The starting design is a 93-residue minibinder that lays two helices against a mostly helical, positively charged face of its target, large ribosomal subunit protein uL13 from the Parcubacteria group.

Target sequence: MEYTIDAASKILGRLATEVADLLQGKNDPRFDPARHSGNRVTVRNTDRMRTTGRKSKQKLYRHHSGYPGGLKEESLERLQKRDSRLVLKHAVNGMLPKNRLRALMLKNLTLLKQQS

Starting binder sequence: PSKEEGLDALLNVLSKYQDAVEEGKGVDQDLLQKLNEIAFSLFDALAESDEAFDEALGSYSLEELEEIQEDAGEQAPDAEEDADAFIDFVKSQ

Predicted structure:
Amino acid sequence: MEYTIDAASKILGRLATEVADLLQGKNDPRFDPARHSGNRVTVRNTDRMRTTGRKSKQKLYRHHSGYPGGLKEESLERLQKRDSRLVLKHAVNGMLPKNRLRALMLKNLTLLKQQS
Amino acid sequence: PSKEEGLDALLNVLSKYQDAVEEGKGVDQDLLQKLNEIAFSLFDALAESDEAFDEALGSYSLEELEEIQEDAGEQAPDAEEDADAFIDFVKSQ
């Protein structure tokens, strides 16, 4: 089955969960974790994806430089500016089961910075 | 070069290699996955500490890293300079 998702204005964590579930085939009641679903997912507009949920959280992190979680979020913001596809792929990679099927599922993931 | 600069070089290799894959230039999906794994492992480790970065980097042999980077530069010539920069960084550690 093939799926297309528009990343524009979507929050990274929720988007990555949705993509991981589709790649695993969890959207099918007959889901079998031992079987590769063969689902293909295309995510477009990753440049317009949001890495944080709210502006107030962004301001809080700026005031807490040296805060352990703050370094990770600052690094993700820099990575988003460098290549937004890598931010989403990193998040999806971390949500997929660490087994032999993970690489196969990631091959079925297509990421596009823009609409085309 | 700093650890951040070394990681940036590797991230540039990954970005340029992914561009080549999207352009349909007949690149190797298994190599792309190896680049992803190395880059994301080092990215996460550096966000944690310099010691975590050294441990993660030390889990790879120089020969393994050189082979991966040489293949990446050969298949995606735009990435060759960054691949060389990453290997120079690794040798300096």
């Amino acid at each position: 089955m093939e799926y297309t998702i528009d990343a524009a204005s979507k929050i990274l964590g929720r988007l990555a969960t949705e993509v991981a579930d589709l790649l695993q085939g969890k959207n099918d009641p007959r889901f079998d974790p031992a079987r590769h679903s063969g689902n293909r997912v295309t995510v477009r507009n990753t440049d317009r994806m949001r890495t944080t949920g709210r502006k107030s959280k962004q301001k809080l992190y700026r005031h807490h430089s040296g805060y352990p979680g703050g370094l990770k979020e600052e690094s993700l913001e820099r990575l988003q500016k460098r290549d937004s596809r890598l931010v989403l792929k990193h998040a999806v990679n971390g949500m997929l089961p660490k087994n032999r099927l993970r690489a196969l599922m990631l091959k079925n993931l297509t990421l596009l910075k823009q609409q085309s | 070069p700093s650890k951040e600069e070394g990681l940036d070089a590797l991230l540039n290799v990954l970005s340029k290699y992914q561009d080549a894959v999207e352009e349909g230039k007949g690149v190797d999906q298994d190599l792309l996955q190896k680049l992803n794994e190395i880059a994301f492992s080092l990215f996460d480790a550096l966000a944690e500490s310099d010691e975590a970065f050294d441990e993660a980097l030390g889990s790879y042999s120089l020969e393994e890293l050189e082979e991966i980077q040489e293949d990446a530069g050969e298949q995606a010539p735009d990435a060759e300079e960054d691949a060389d920069a990453f290997i120079d960084f690794v040798k300096s550690q």

The binder's first helix runs along the target's Arg78, Arg82 and Arg85, while its second reaches from Lys72 past His90 to Lys107. All structures and binding changes here are computed by a model, not measured. Each mutant is compared with the parent sequence, the best design so far, which stays the same unless a substitution is kept. Substituted residues belong to the binder, and the partners they touch belong to the target.

## Phe40→Trp

Phe40, on the second helix, packs against Lys89 and His90. Does Phe40→Trp make this a weaker binder in the model? Yes, weaker. Tryptophan keeps His90 but trades Lys89 for Leu79 and Leu86, suggesting that the larger ring must sit differently.

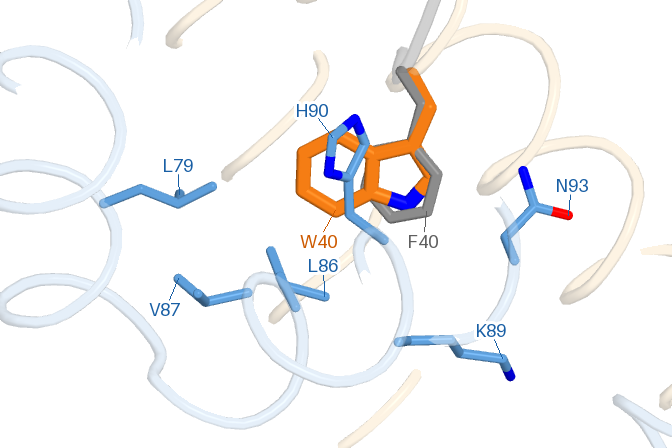
Phe40→Trp near Leu79, Leu86, Lys89 and His90, with the old side chain gray, the new one orange and target residues blue. Each close-up shows one of several predicted models, with close polar atoms joined by dashes; a bond that most other predictions lack is treated as absent in the text.

## Leu11→Phe

Leu11, on the first helix, rests on Leu79 and Arg82. Is predicted binding stronger or weaker with Leu11→Phe? Neither; about equal. The ring keeps Leu79 and exchanges Arg82 for Leu86, apparently an even trade.

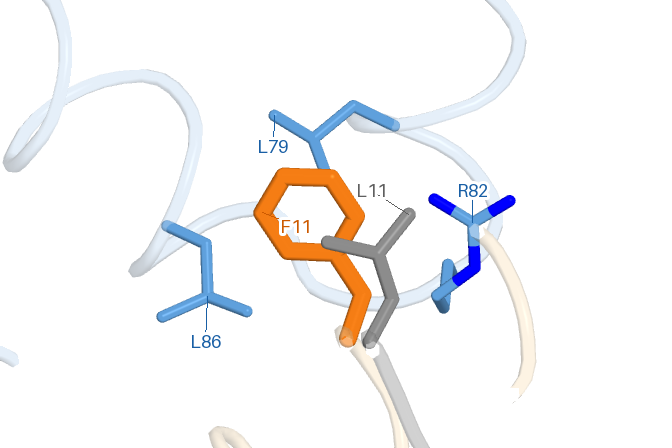
Leu11→Phe beside Leu79, Arg82 and Leu86.

## Glu4→Gln, Asp8→Pro and Asp19→Phe

These first-helix acids form salt bridges with Arg78, Arg82 and Arg85, respectively. How does replacing all three affect modelled recognition? It suffers badly, and no reliable arrangement emerges. Lost charges and a helix-disrupting proline are both plausible causes, but they cannot be separated.

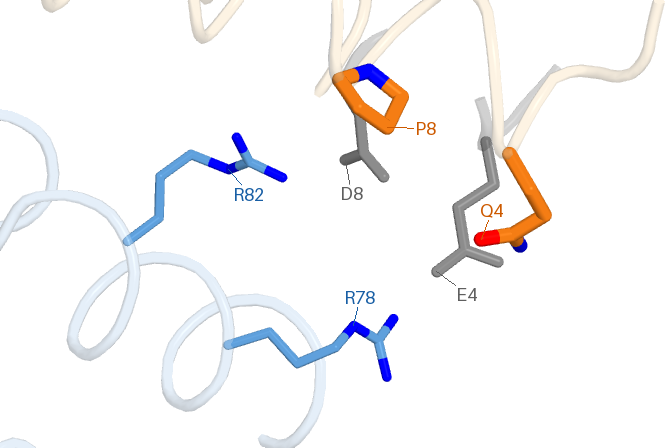
Asp8→Pro and Glu4→Gln, overlaid on the parent's pose, near Arg78 and Arg82.

## Leu11→Ala

Would Leu11→Ala, at the residue touching Leu79 and Arg82, tighten or loosen the predicted grip? Loosen it. Alanine reaches only Arg82, and contacts with Leu76, His90 and Lys107 slip elsewhere. Since phenylalanine is tolerated, this position probably needs enough bulk to reach Leu79.

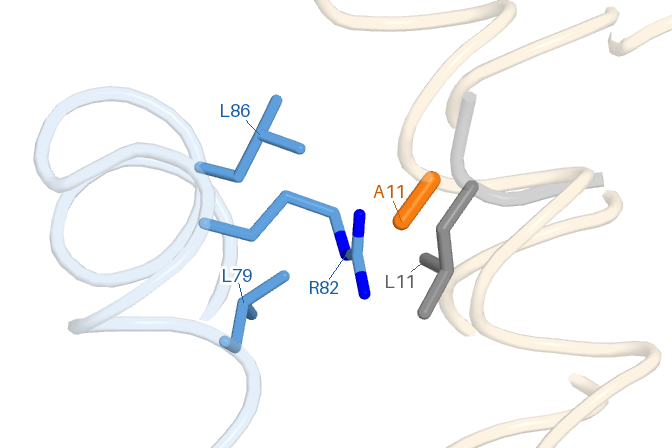
Leu11→Ala with Leu79, Arg82 and Leu86.

## Glu22→Met

Glu22, on the first helix, lies against Arg85 and forms a salt bridge with it. Before ordering Glu22→Met, should we expect it to hurt binding? Yes, severely. The model cannot place the binder with confidence, perhaps because methionine offers the arginine no good hydrogen-bonding partner.

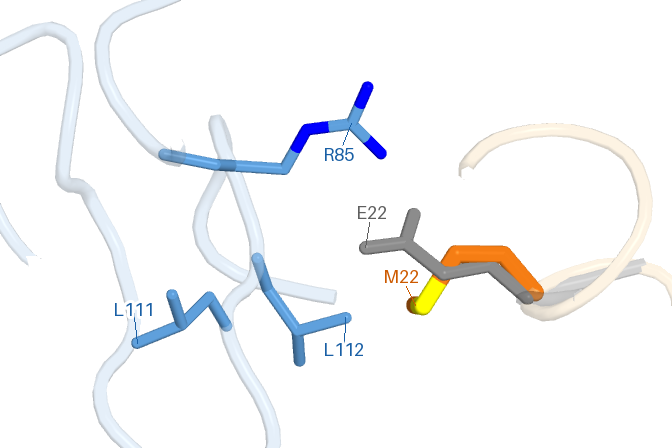
Glu22→Met, overlaid on the parent's pose, near Arg85, Leu111 and Leu112.

## Asn12→Asp

Asn12, on the first helix, hydrogen-bonds to Arg82. Does Asn12→Asp make a weaker predicted binder? No, a stronger one. The hydrogen bond becomes a salt bridge, likely because aspartate adds a complementary charge in nearly the same shape. This mutant becomes the parent sequence.

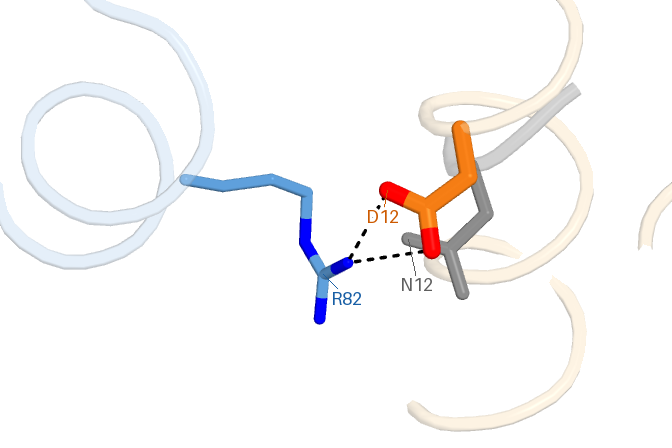
Asn12→Asp facing Arg82.

## Gln18→Phe

Gln18, on the first helix, hydrogen-bonds to Lys89. Which word fits the computed binding of Gln18→Phe, stronger or weaker? Weaker. The ring lies against Arg85, Leu86 and Lys89, but that packing seems not to repay the lost hydrogen bond.

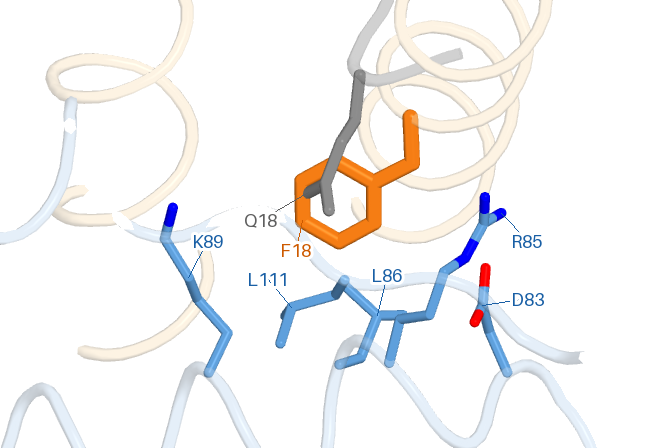
Gln18→Phe among Arg85, Leu86 and Lys89.

## Asp8→Glu, Ser15→Glu and Ala47→Ile

Asp8 pairs with Arg78 and Arg82. Ser15, also on the first helix, hydrogen-bonds to Asp83 and makes a backbone hydrogen bond to Arg85, while Ala47, on the second, touches Lys72. What do these substitutions do to predicted recognition? It falls sharply, leaving no dependable pose. All three side chains grow, and one brings an acid beside Asp83, so crowding or repulsion could be responsible.

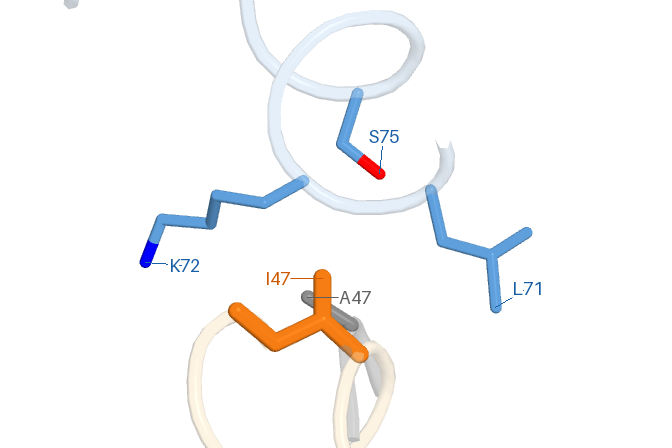
Ala47→Ile, overlaid on the parent's pose, near Leu71, Lys72 and Ser75.

## Glu22→Gln

Glu22 holds its salt bridge to Arg85. Would Glu22→Gln tighten or loosen the modelled grip? Neither, likely. Glutamine only grazes Arg85, Leu111 and Leu112; Ser15 loses its backbone bond to Arg85, and Phe40 gains contact with Asn93. Given the methionine result, polarity may matter more here than charge.

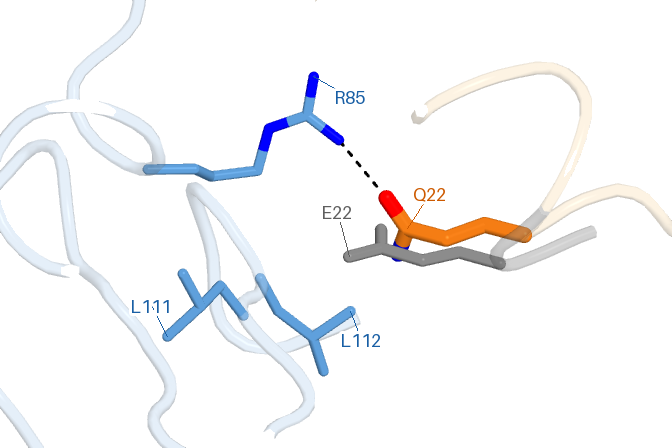
Glu22→Gln beside Arg85, Leu111 and Leu112.

## Asn36→Thr

Asn36, on the second helix, leans on Lys89. If Asn36→Thr goes on the order sheet, is binding expected to suffer? No, it is essentially neutral. Threonine hydrogen-bonds to the same lysine, apparently worth about as much as the old contact.

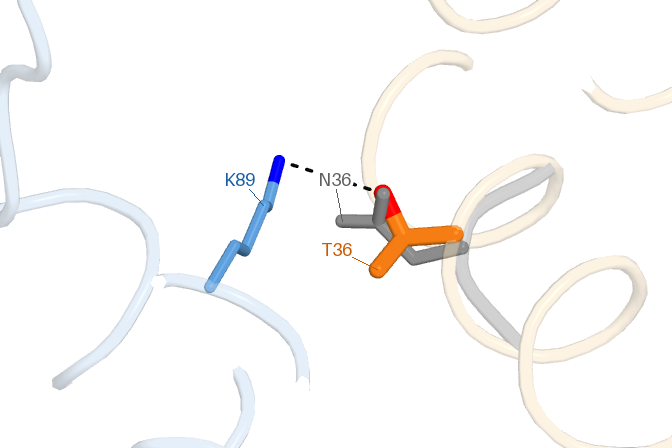
Asn36→Thr next to Lys89.

## Phe40→His

Phe40 still sits against Lys89 and His90. Does Phe40→His weaken predicted binding? Yes, greatly, and the binder's placement becomes uncertain. With both a smaller, polar ring and the larger tryptophan faring worse, the site seems particular about size and hydrophobicity.

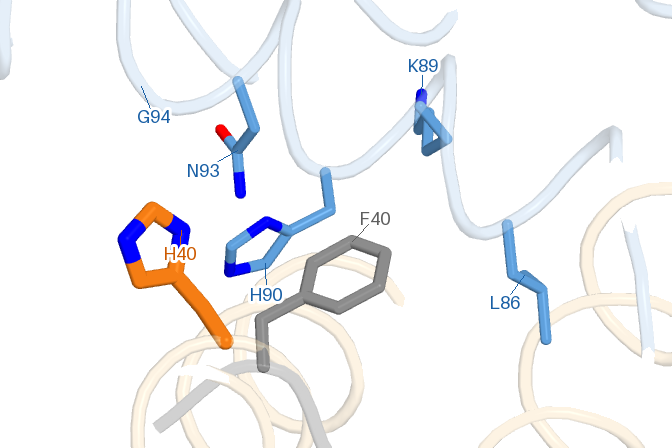
Phe40→His near Leu86, Lys89, His90 and Asn93.

## Leu11→Phe, Ser15→Val and Phe40→Tyr

Leu11 touches Leu79 and Arg82, Ser15 bonds to Asp83 and Arg85, and Phe40 meets Lys89 and His90. Is this mutant's computed binding stronger or weaker? Much weaker, with no trustworthy pose. Leu11→Phe is harmless alone, so suspicion falls on the hydroxyl removed at 15, the one added at 40, or the combination.

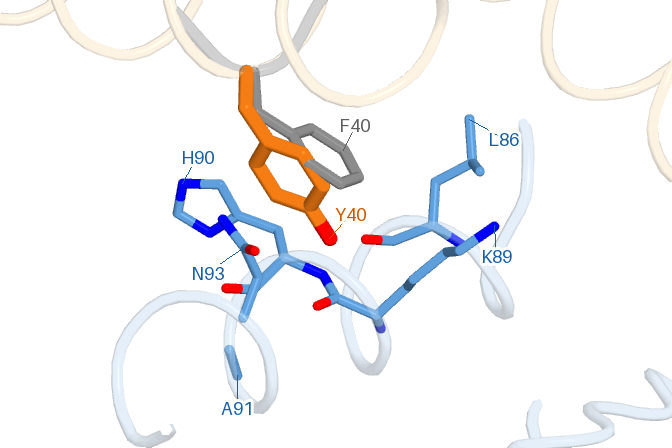
Phe40→Tyr, overlaid on the parent's pose, near Leu86, Lys89, His90 and Asn93.

## Glu37→Asp

Glu37, on the second helix, forms a salt bridge with Arg102. How might Glu37→Asp affect recognition in the model? It looks essentially the same. The shorter acid still reaches Arg102, so either length appears to serve.

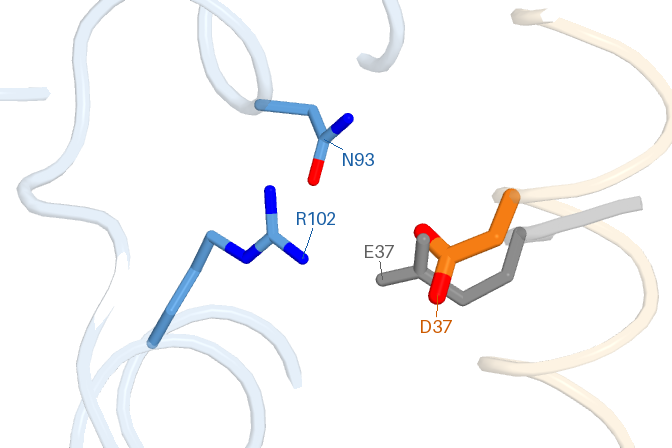
Glu37→Asp with Asn93 and Arg102.

## Asp30→Glu

Asp30, early in the second helix, pairs with Lys107. Would Asp30→Glu tighten or loosen the predicted hold? Probably neither. Glutamate finds no lasting partner, which suggests that this salt bridge contributes little.

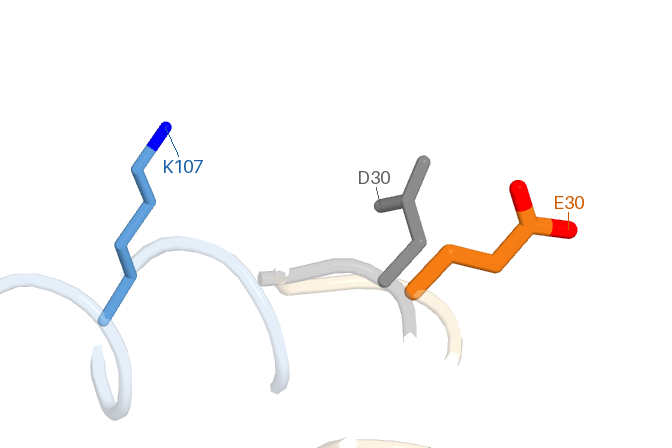
Asp30→Glu near Lys107.

## Leu31→Glu

Leu31, on the second helix, makes no sustained contact with the target. Before Leu31→Glu is ordered, does the model say it hurts binding? No, it actually helps, and the substitution is kept. Glutamate has no steady partner either, but Gln33 gains a hydrogen bond to Asn93, and Phe40 now packs there too. The effect may be indirect, through a shifted helix or extra negative charge near a positive target.

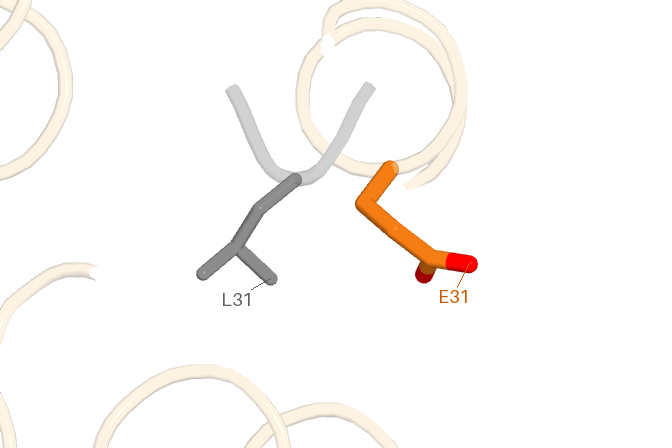
Leu31→Glu, with no target residue close enough to draw.

## Ser15→Glu

Ser15 has its hydrogen bond to Asp83 and its backbone bond to Arg85. Does Ser15→Glu alone make a weaker modelled binder? Yes, far weaker, with no convincing placement. A long acid probably crowds and repels Asp83, which could also account for the earlier triple mutant containing it.

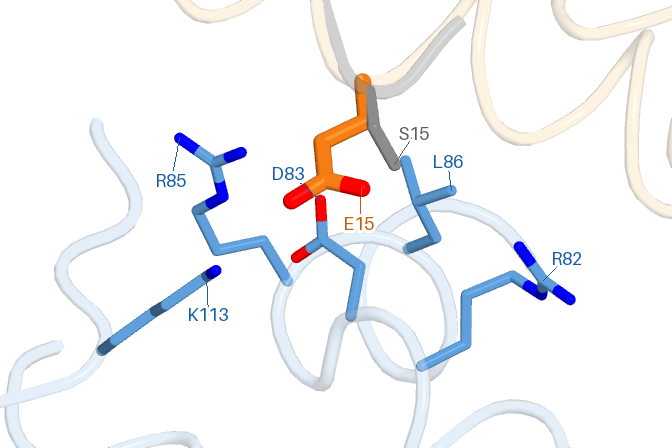
Ser15→Glu, overlaid on the parent's pose, near Arg82, Asp83 and Arg85.

## Asp8→Glu, Gln18→Phe and Gln33→Asp

Asp8 pairs with Arg82, Gln18 touches Arg85 and bonds to Lys89, and Gln33 touches Ala103 and bonds to Asn93. Is predicted binding stronger or weaker with all three substitutions? Far weaker. Glu8 bridges both Arg78 and Arg82, and Phe18 packs against Arg85, Leu86 and Lys89, but Asp33 merely brushes Ala103 and Lys107. The side-chain hydrogen bonds to Lys89 and Asn93 vanish, as does Phe40's contact with Asn93. Gln18→Phe is unfavorable alone and probably explains part of the drop.

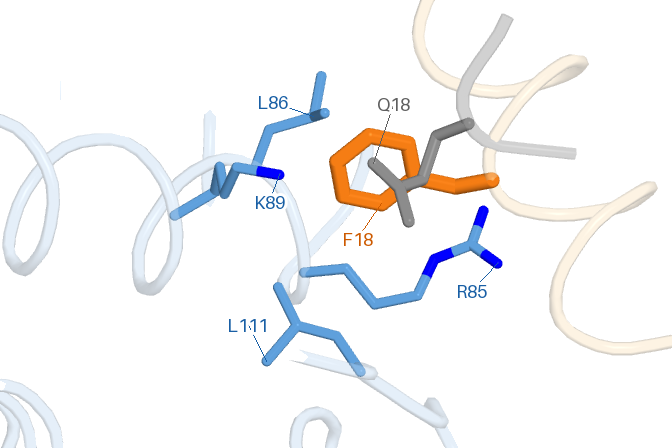
Gln18→Phe with Arg85, Leu86, Lys89 and Leu111.

## Ala47→Ser

Ala47 rests against Lys72. What effect does Ala47→Ser have on computed recognition? Hardly any. Serine hydrogen-bonds to Ser75 instead, so either small side chain seems to fit.

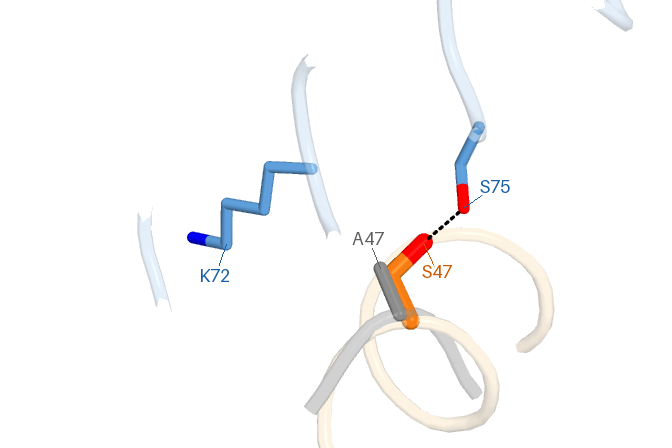
Ala47→Ser beside Lys72 and Ser75.

## Glu22→Gln, Glu37→Asp and Ser41→Ala

Glu22 and Glu37 form salt bridges with Arg85 and Arg102, respectively, while Ser41, on the second helix, has no regular partner. Would these substitutions together tighten or loosen the predicted grip? Tighten it, and all three are kept. Gln22 hydrogen-bonds to Arg85 and the backbone of Leu111, Asp37 holds Arg102 while adding a hydrogen bond to Asn93, and Ala41 stays out of contact. The new bonds and alanine's preference for helices may help. However, the first two substitutions are each neutral in an earlier parent and the third is untested alone, so none can take the credit.

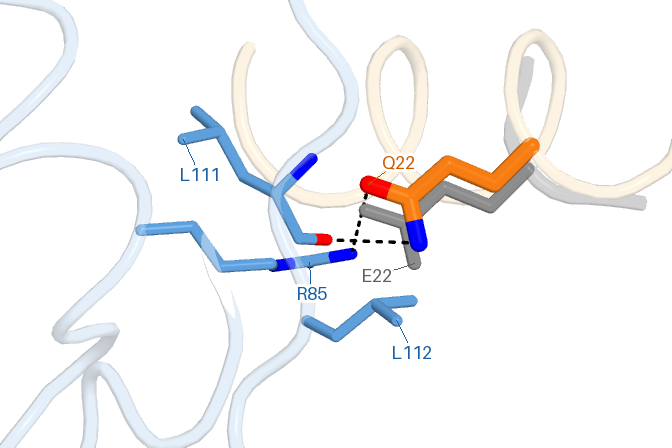
Glu22→Gln near Arg85, Leu111 and Leu112.

## What the target asks of a binder

The best design carries Asn12→Asp, Glu22→Gln, Leu31→Glu, Glu37→Asp and Ser41→Ala. It is predicted to bind far better than the starting design, with a confidently modelled interface.

Final binder sequence: PSKEEGLDALLDVLSKYQDAVQEGKGVDQDELQKLNDIAFALFDALAESDEAFDEALGSYSLEELEEIQEDAGEQAPDAEEDADAFIDFVKSQ

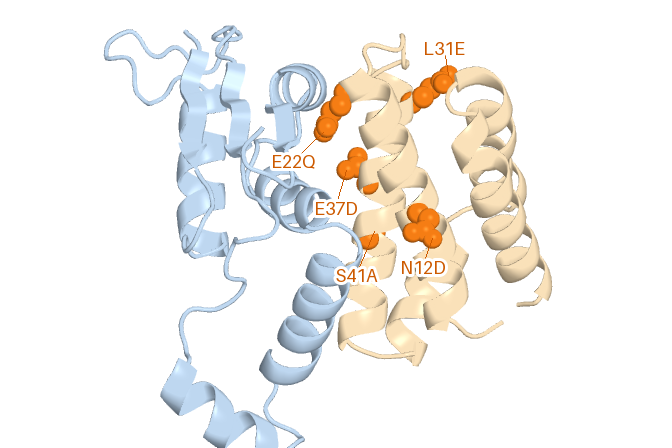
The final complex, with the target pale blue, the binder pale orange and the side chains that differ from the start as orange spheres.

The predictions favor a hydrophobic center bordered by acids and hydrogen-bonding side chains. In the center, binder position 11 needs bulk, leucine or phenylalanine, against the target's Leu79, and position 40 does best with phenylalanine against Lys89, His90 and Asn93. The binder's Leu14 and Phe43 complete this patch, though neither is varied here.

Around it, the binder's Asp8 and Asp12 pair with the target's Arg82, Asp19 with Arg85, Asp37 with Arg102 and Asp44 with Lys72. The binder's Ser15, Gln18 and Gln33 hydrogen-bond to the target's Asp83, Lys89 and Asn93. The model also favors glutamine or glutamate at 22 and glutamate over leucine at 31, and accepts alanine or serine at 47.

The predictions argue against shrinking position 11 to alanine, putting tryptophan or histidine at 40, or trading the polar groups at 18 and 22 for hydrophobic ones. Even on this positively charged face, an acid should stay away from position 15, where it would meet the target's own Asp83.